User: My target is a cupin type-2 domain-containing protein from unclassified Betaproteobacteria: MAKIVNTYDVPRLYSQNDGRFRYEAVKENVLGLKNICGEIVVYPPGSSGASHKHIGTEHLFYITEGRGTIYIDDQPQEVKAGDFIAVFDGERHWFKNHTQETFAFLELFAPVKYQSIWDNPDLK

My starting nanobody is: EVQLQASGGGLVQAGGSLRLSCAASRSISDFLLFGWYRQAPGKQRELVASINDYGIPVYPDSVKGRFAISRDNAENTVYLQMNSLKPEDTAVYYCNTFGPRHRVFWGQGTQVTVSS

Structure prediction before any mutation:
Amino acid sequence: MAKIVNTYDVPRLYSQNDGRFRYEAVKENVLGLKNICGEIVVYPPGSSGASHKHIGTEHLFYITEGRGTIYIDDQPQEVKAGDFIAVFDGERHWFKNHTQETFAFLELFAPVKYQSIWDNPDLK
Amino acid sequence: EVQLQASGGGLVQAGGSLRLSCAASRSISDFLLFGWYRQAPGKQRELVASINDYGIPVYPDSVKGRFAISRDNAENTVYLQMNSLKPEDTAVYYCNTFGPRHRVFWGQGTQVTVSS
Repeated sequence: MAKIVNTYDVPRLYSQNDGRFRYEAVKENVLGLKNICGEIVVYPPGSSGASHKHIGTEHLFYITEGRGTIYIDDQPQEVKAGDFIAVFDGERHWFKNHTQETFAFLELFAPVKYQSIWDNPDLK
Repeated sequence: EVQLQASGGGLVQAGGSLRLSCAASRSISDFLLFGWYRQAPGKQRELVASINDYGIPVYPDSVKGRFAISRDNAENTVYLQMNSLKPEDTAVYYCNTFGPRHRVFWGQGTQVTVSS
């Protein structure tokens, strides 16, 4: 049976290392999806993720708000609201919000079983 | 909508302390994040402290152990205690907040000058 959930009814989860936060809305115990998982991620001004890669899954990103930079295998690319971004199995990536406004995106993973490898495991 | 007023800047000798205040025009209990940022001439505005709605602070390495952020919901004010100040801390300091709909609101800056 189809399910509907609003982002703001999903618990907000904060990153340990910065003010970034996420809404883990796309998962089995929320929407009943078994083969796709994902989340909305929000980057406050000046925040950054950590470089990592995933083994066994593909990412799809859709930028919902603002502007930012994705680094794919250390190459920067500017992205903005409305952009789709595919990151394939094994590609290292992270995002940075260099702006003074909100940067936010939906990220999806398929399949849901995968491994994350961090360049600095202490920053995961 | 909220308006933020940063204050408490000034001139201080290296090794000294200052306390910055960020007063909000309304109740801050619904806001997700408060941040202090600084901008030196010719540089990008950078985060120096944030505190989330659970009261958990985050600091970059450059100020960790020297700066402390706190929030007082009863006074609708967020503070930045700056200790062991260095000339490199000289900048305009700005506060901001992150509303429940993810909109960012910025205060006007307050100048901090640390003499050697």

How does it sit?

Advisor: The structures and outcomes here all come from prediction rather than measurement. Numbering is sequential along each chain.

The binder mostly covers loops. Its Leu32, Asp53 and Tyr54 gather around target Arg12 and Tyr14, while its Leu33, Phe98 and Val104 cover target Pro44 and Pro45. Binder His102 reaches target Tyr8, Phe21, Tyr23 and Val42, and framework residues meet target Pro45 and Gln100.

User: True or false: L32R with F98H would cost some binding.

Advisor: Leu32 touches target Arg12 and Phe21; Phe98 touches Phe21, both prolines and Thr102. True, predicted binding falls sharply. No reliable placement emerges, perhaps because both positions need nonpolar side chains.

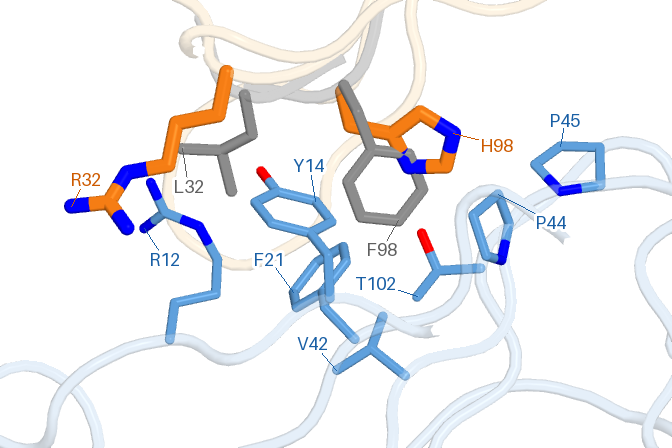
F98H and L32R are overlaid on the template's pose near target Arg12, Phe21 and Pro44, with old side chains gray, new ones orange and target residues blue. Only one of the repeated predictions is pictured each time, with dashes for its possible hydrogen bonds; some don't hold up in repeat predictions, and the text doesn't count them.

User: Estimate whether L32D, V58N and V104N improve, impair or maintain binding.

Advisor: Leu32 meets target Arg12 and Phe21, Val58 meets Asn17 and Asp18, and Val104 meets Pro45. They likely impair it greatly. The binder's position becomes uncertain, plausibly from losing hydrophobic surface.

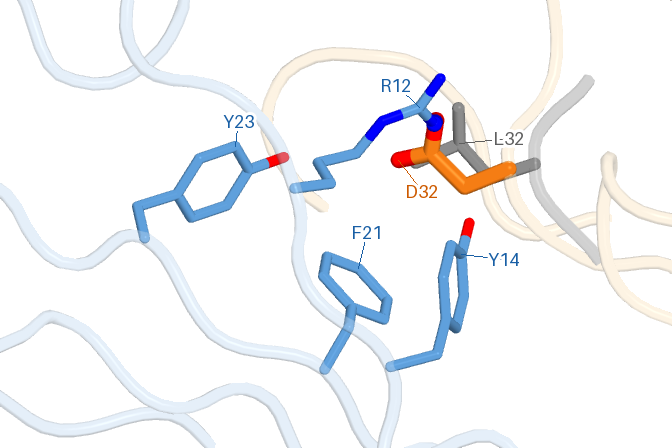
L32D is shown near target Arg12, Tyr14 and Phe21.

User: I'm tempted to drop Y54W with V104T. Would I miss a better binder?

Advisor: Tyr54 rests against target Tyr14, and Val104 against Pro45. No, predicted binding declines steeply. Trp54 keeps its partner, while Thr104 trades Pro45 for a hydrogen bond to target Thr102. That may be a poor exchange, though neither substitution is isolated.

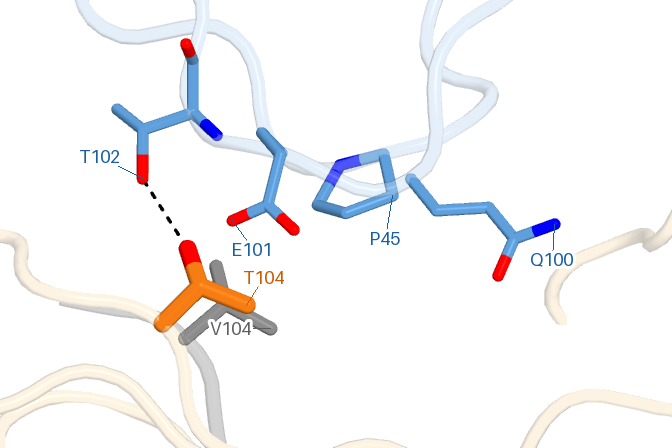
V104T is shown near target Pro45 and Thr102.

User: Is the Y54F, F98W, R101D, V104I design stronger or weaker than the template?

Advisor: Tyr54 contacts target Tyr14, Phe98 and Val104 share Pro45, and Arg101 grazes Tyr8. It is predicted to be much weaker, with no dependable arrangement. The larger side chains may crowd the prolines.

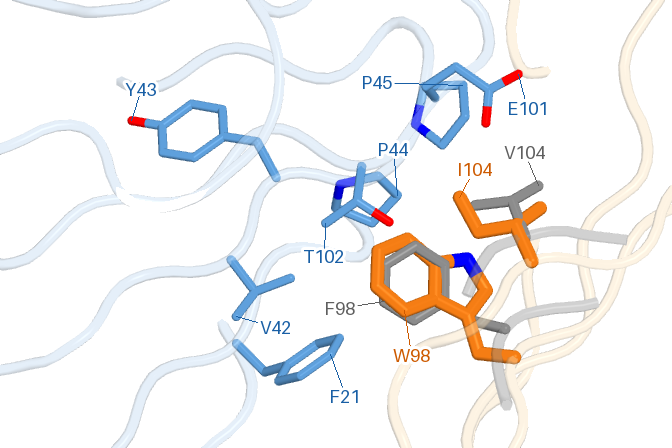
F98W and V104I appear beside target Phe21, Pro44 and Pro45.

User: True or false: L33F, N52Y and F98E would cost binding.

Advisor: Leu33 touches target Gly19 and Pro44, Asn52 touches Tyr14, and Phe98 covers Phe21 and the prolines. True, a large loss is predicted. Docking is unresolved; burying glutamate against that nonpolar patch could be costly.

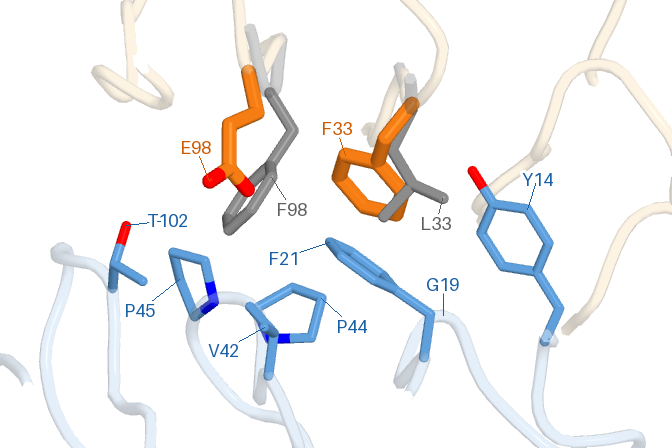
F98E and L33F are overlaid on the template's pose near target Gly19, Phe21 and Pro44.

User: What is your estimate for D53Y, F98Y, P100N and R101K?

Advisor: Asp53 forms a salt bridge with target Arg12, Phe98 covers the proline patch, and Pro100 and Arg101 skim Tyr8. Binding is likely much impaired. The complex is uncertain, possibly because tyrosine cannot replace the charge pair.

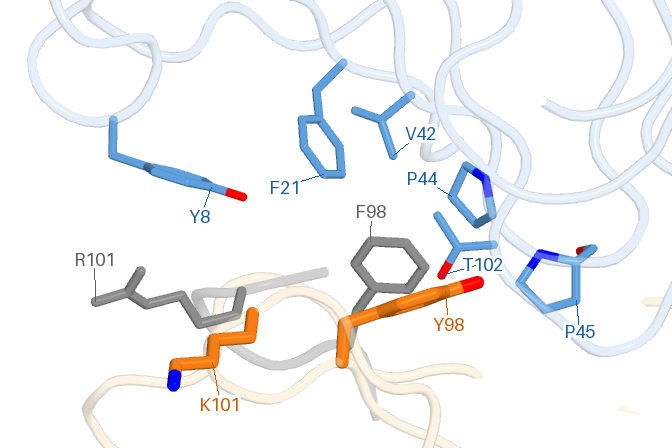
F98Y and R101K are overlaid on the template's pose near target Tyr8 and Pro44.

User: Would skipping L32W, D53Y and Y54L mean missing a better binder?

Advisor: The original residues surround target Arg12 and Tyr14. No, computed binding drops heavily. There is no trustworthy placement; added bulk and the missing salt bridge are possible causes.

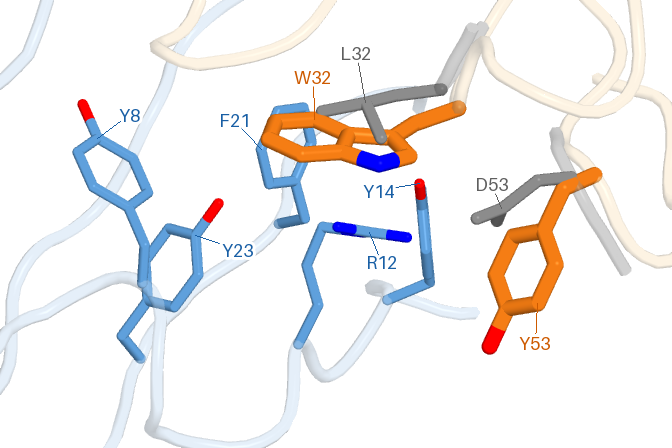
L32W and D53Y appear beside target Arg12, Tyr14 and Phe21.

User: Is D53W, Y54M, F98T stronger or weaker?

Advisor: Asp53 pairs with target Arg12, Tyr54 meets Tyr14, and Phe98 covers the prolines. Much weaker, by prediction. The binder finds no clear seat, and removing its Asp53 is again a suspect.

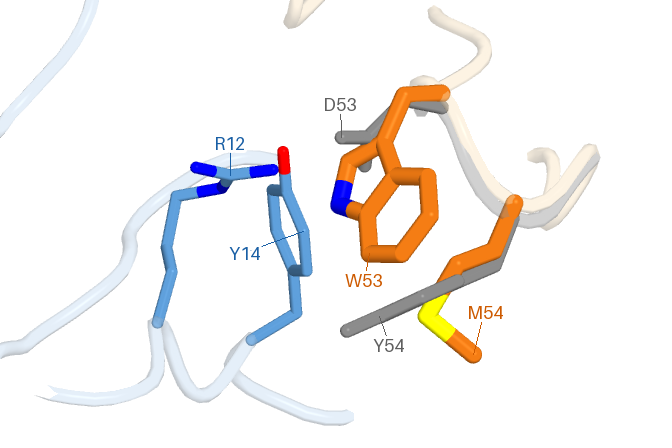
D53W and Y54M are overlaid on the template's pose near target Arg12 and Tyr14.

User: True or false: L33E, V58Y and V104L would cost binding.

Advisor: Leu33 meets target Gly19 and Pro44, Val58 meets Asn17 and Asp18, and Val104 meets Pro45. True, the expected loss is large. Contacts are uncertain, but a charge beside target Pro44 may fit poorly.

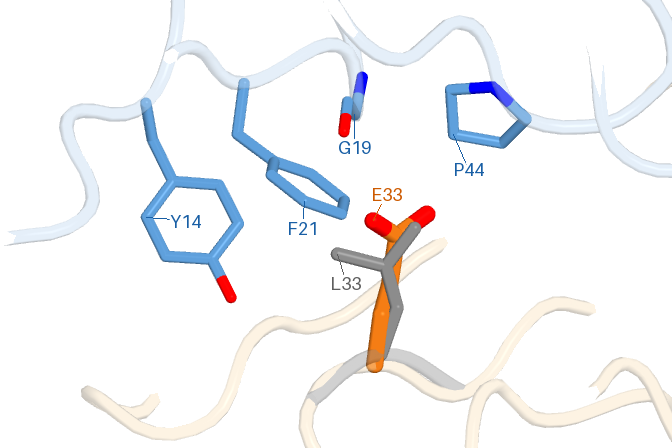
L33E is overlaid on the template's pose near target Gly19 and Pro44.

User: Estimate the effect of L33F with Y54R.

Advisor: Leu33 touches target Gly19 and Pro44, and Tyr54 touches Tyr14. Binding likely improves, and this becomes the template. Phe33 keeps Pro44, while Arg54 keeps Tyr14 and hydrogen-bonds to the target's Arg12 backbone. Binder His102 gains a hydrogen bond to target Glu65. These gains may outweigh contacts lost elsewhere.

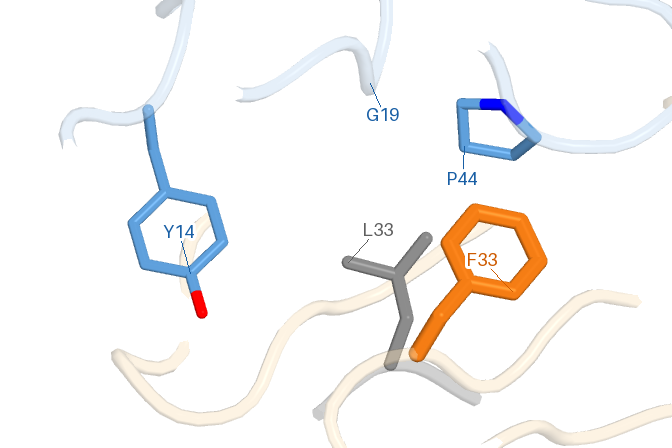
L33F is shown near target Tyr14, Gly19 and Pro44.

User: Would dropping F33L with F34L lose a better binder?

Advisor: Phe33 touches target Pro44; Phe34 has no steady partner. No, predicted binding is about the same, so the template stays. Leu33 regains target Gly19, and Leu34 makes no lasting contact. Position 33 seems to accept either hydrophobic residue.

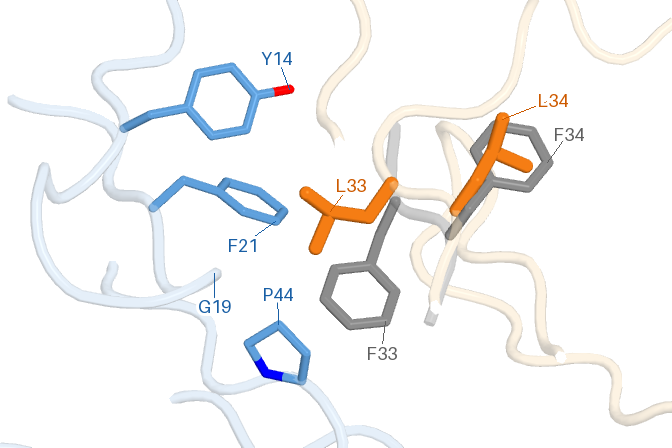
F33L and F34L are shown with target Gly19 and Pro44.

User: Is L32F, F33Q, D53E, I56V stronger or weaker?

Advisor: Leu32 and Asp53 engage target Arg12, Phe33 meets Pro44, and Ile56 meets Gln16. Weaker, as modelled. Phe32 and Glu53 keep their partners, but Gln33 shifts to target Gly19 and Val56 loses Gln16. Reduced packing may explain the decline.

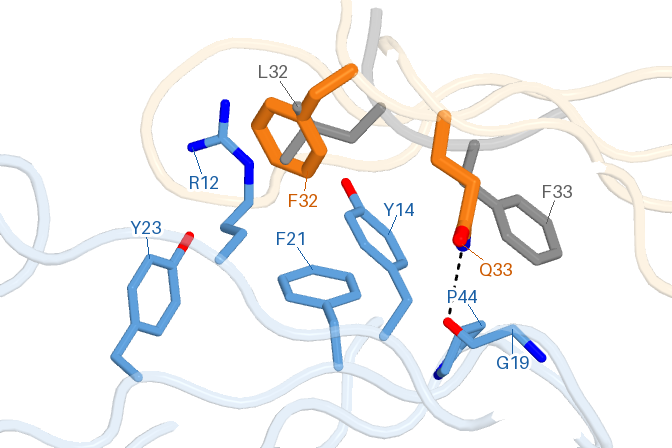
L32F and F33Q appear beside target Arg12, Gly19 and Phe21.

User: True or false: N52Y, N96G and F98W would cost binding.

Advisor: Asn52 touches target Tyr14, Asn96 brushes Pro45, and Phe98 meets Phe21, Pro44 and Thr102. True, predicted binding falls greatly. No convincing complex forms, perhaps because the larger rings crowd the interface.

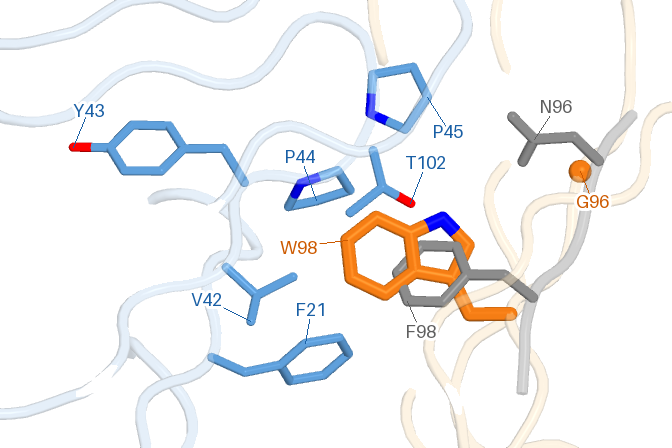
F98W and N96G appear beside target Pro44 and Pro45.

User: Estimate the effect of F33L, N96E, P100G and H102T.

Advisor: Phe33 meets target Pro44, Asn96 grazes Pro45, Pro100 grazes Tyr8, and His102 engages Val42, Glu65 and Thr102. They likely impair binding severely. Placement is unreliable; threonine may be too short to replace histidine.

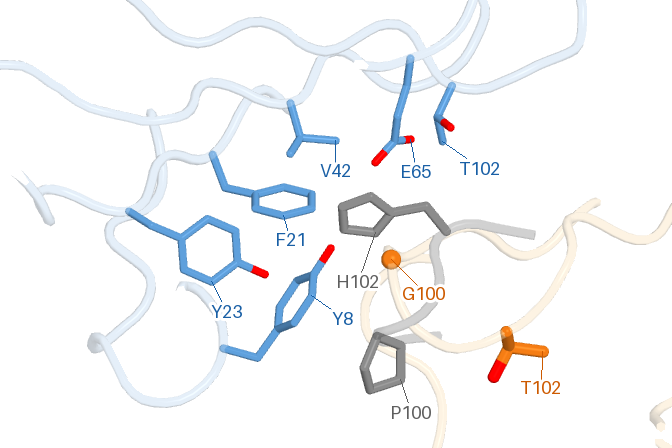
H102T and P100G are overlaid on the template's pose near target Tyr8, Val42 and Glu65.

User: I'm tempted to drop R54Y, I56E, F98I. Would I miss a better binder?

Advisor: Arg54 contacts target Arg12 and Tyr14, Ile56 meets Gln16, and Phe98 meets Phe21, Pro44 and Thr102. Yes, it is predicted to bind better and becomes the template. Tyr54 lies against target Tyr14, Glu56 just reaches it, and Ile98 keeps only Pro44. Binder Leu32 regains a backbone hydrogen bond to target Tyr14, and Arg101 settles against Tyr8. The smaller Ile98 might let its neighbors seat better, but its effect is not isolated.

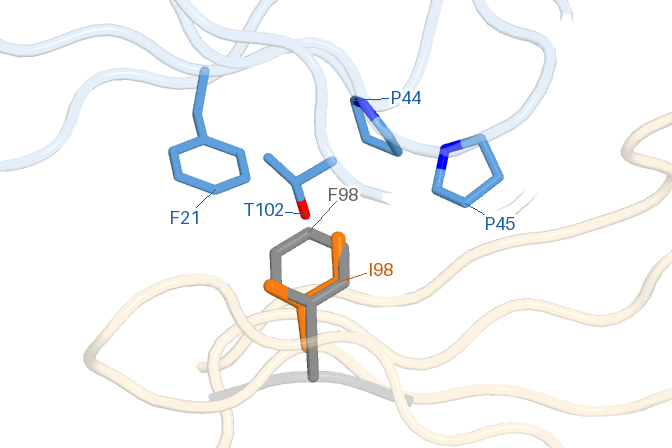
F98I is shown near target Phe21, Pro44 and Pro45.

User: Is F33L, G55D, P100R, R103K stronger or weaker?

Advisor: Phe33 touches target Gly19 and Pro44, Pro100 skims Tyr8, and Gly55 and Arg103 lack steady partners. It is predicted to be stronger and becomes the template. Leu33 keeps both contacts, and binder Val58 regains target Asn17. Asp55 and Lys103 remain unengaged, while Arg100 approaches the similarly charged target Arg12, so the contacts do not readily explain the gain.

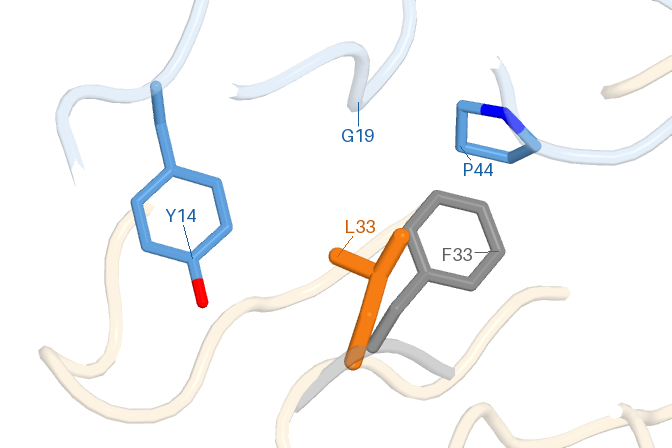
F33L is shown near target Gly19 and Pro44.

User: True or false: R101I with V104K would cost binding.

Advisor: Arg101 rests on target Tyr8, and Val104 on target Pro45, Glu101 and Thr102. True, the computed loss is large. The arrangement is uncertain; lysine may fit poorly where compact valine sits.

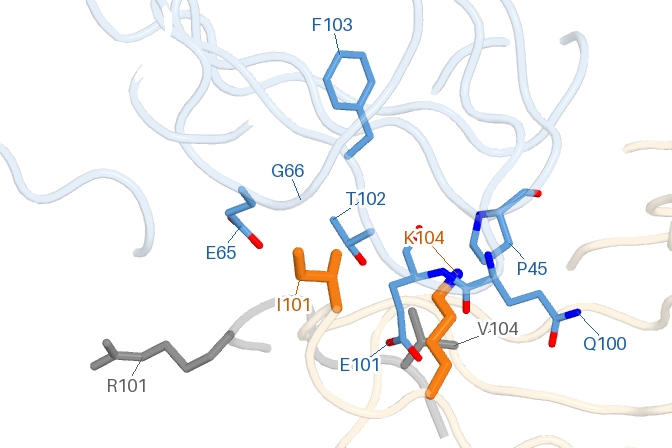
V104K and R101I are overlaid on the template's pose near target Pro45, Glu101 and Thr102.

User: Estimate the effect of V58F, N96Y and R101A.

Advisor: Val58 meets target Asn17 and Asp18, Asn96 brushes Pro45, and Arg101 meets Tyr8. They likely impair binding greatly. Phe58 adds target Gln16, but Tyr96 has no steady partner and Ala101 only grazes Tyr8 and Glu65. Losing arginine's packing may contribute.

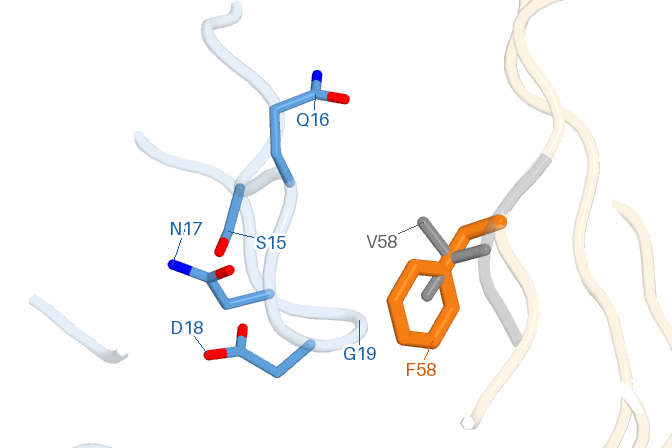
V58F is shown near target Gln16, Asn17 and Asp18.

User: Which design is best overall?

Advisor: The design carrying G55D, I56E, F98I, P100R and R103K is predicted to bind far better than the start, with a confidently modelled interface: EVQLQASGGGLVQAGGSLRLSCAASRSISDFLLFGWYRQAPGKQRELVASINDYDEPVYPDSVKGRFAISRDNAENTVYLQMNSLKPEDTAVYYCNTIGRRHKVFWGQGTQVTVSS

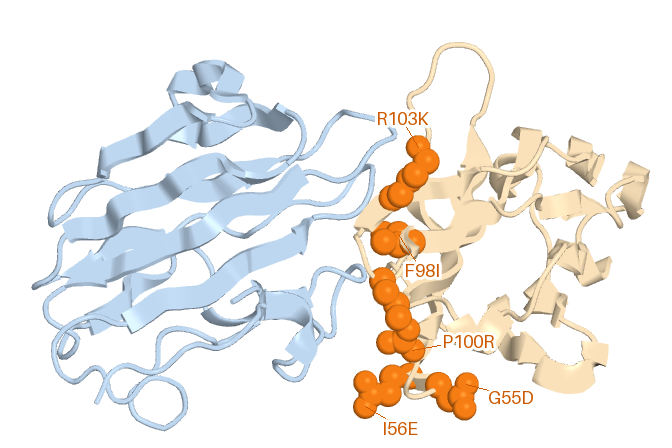
The whole complex shows the target in pale blue and the binder in pale orange, with side chains that differ from the start as orange spheres.

User: What does this target want from a binder?

Advisor: The predictions favor nonpolar cover for target Phe21, Pro44 and Pro45: binder Leu32, leucine or phenylalanine at 33, Ile98 and Val104, supported by framework Tyr37 and Trp106. They also favor an acidic residue at 53 facing target Arg12, tyrosine or arginine at 54 against target Tyr14, Arg101 against target Tyr8, and His102 hydrogen-bonding to target Tyr23 and Glu65.

They disfavor designs with charges at binder positions 32, 33 or 104, aromatics at 52 or 53, or polar or larger residues at 98. Because the substitutions come in groups, each preference remains an inference.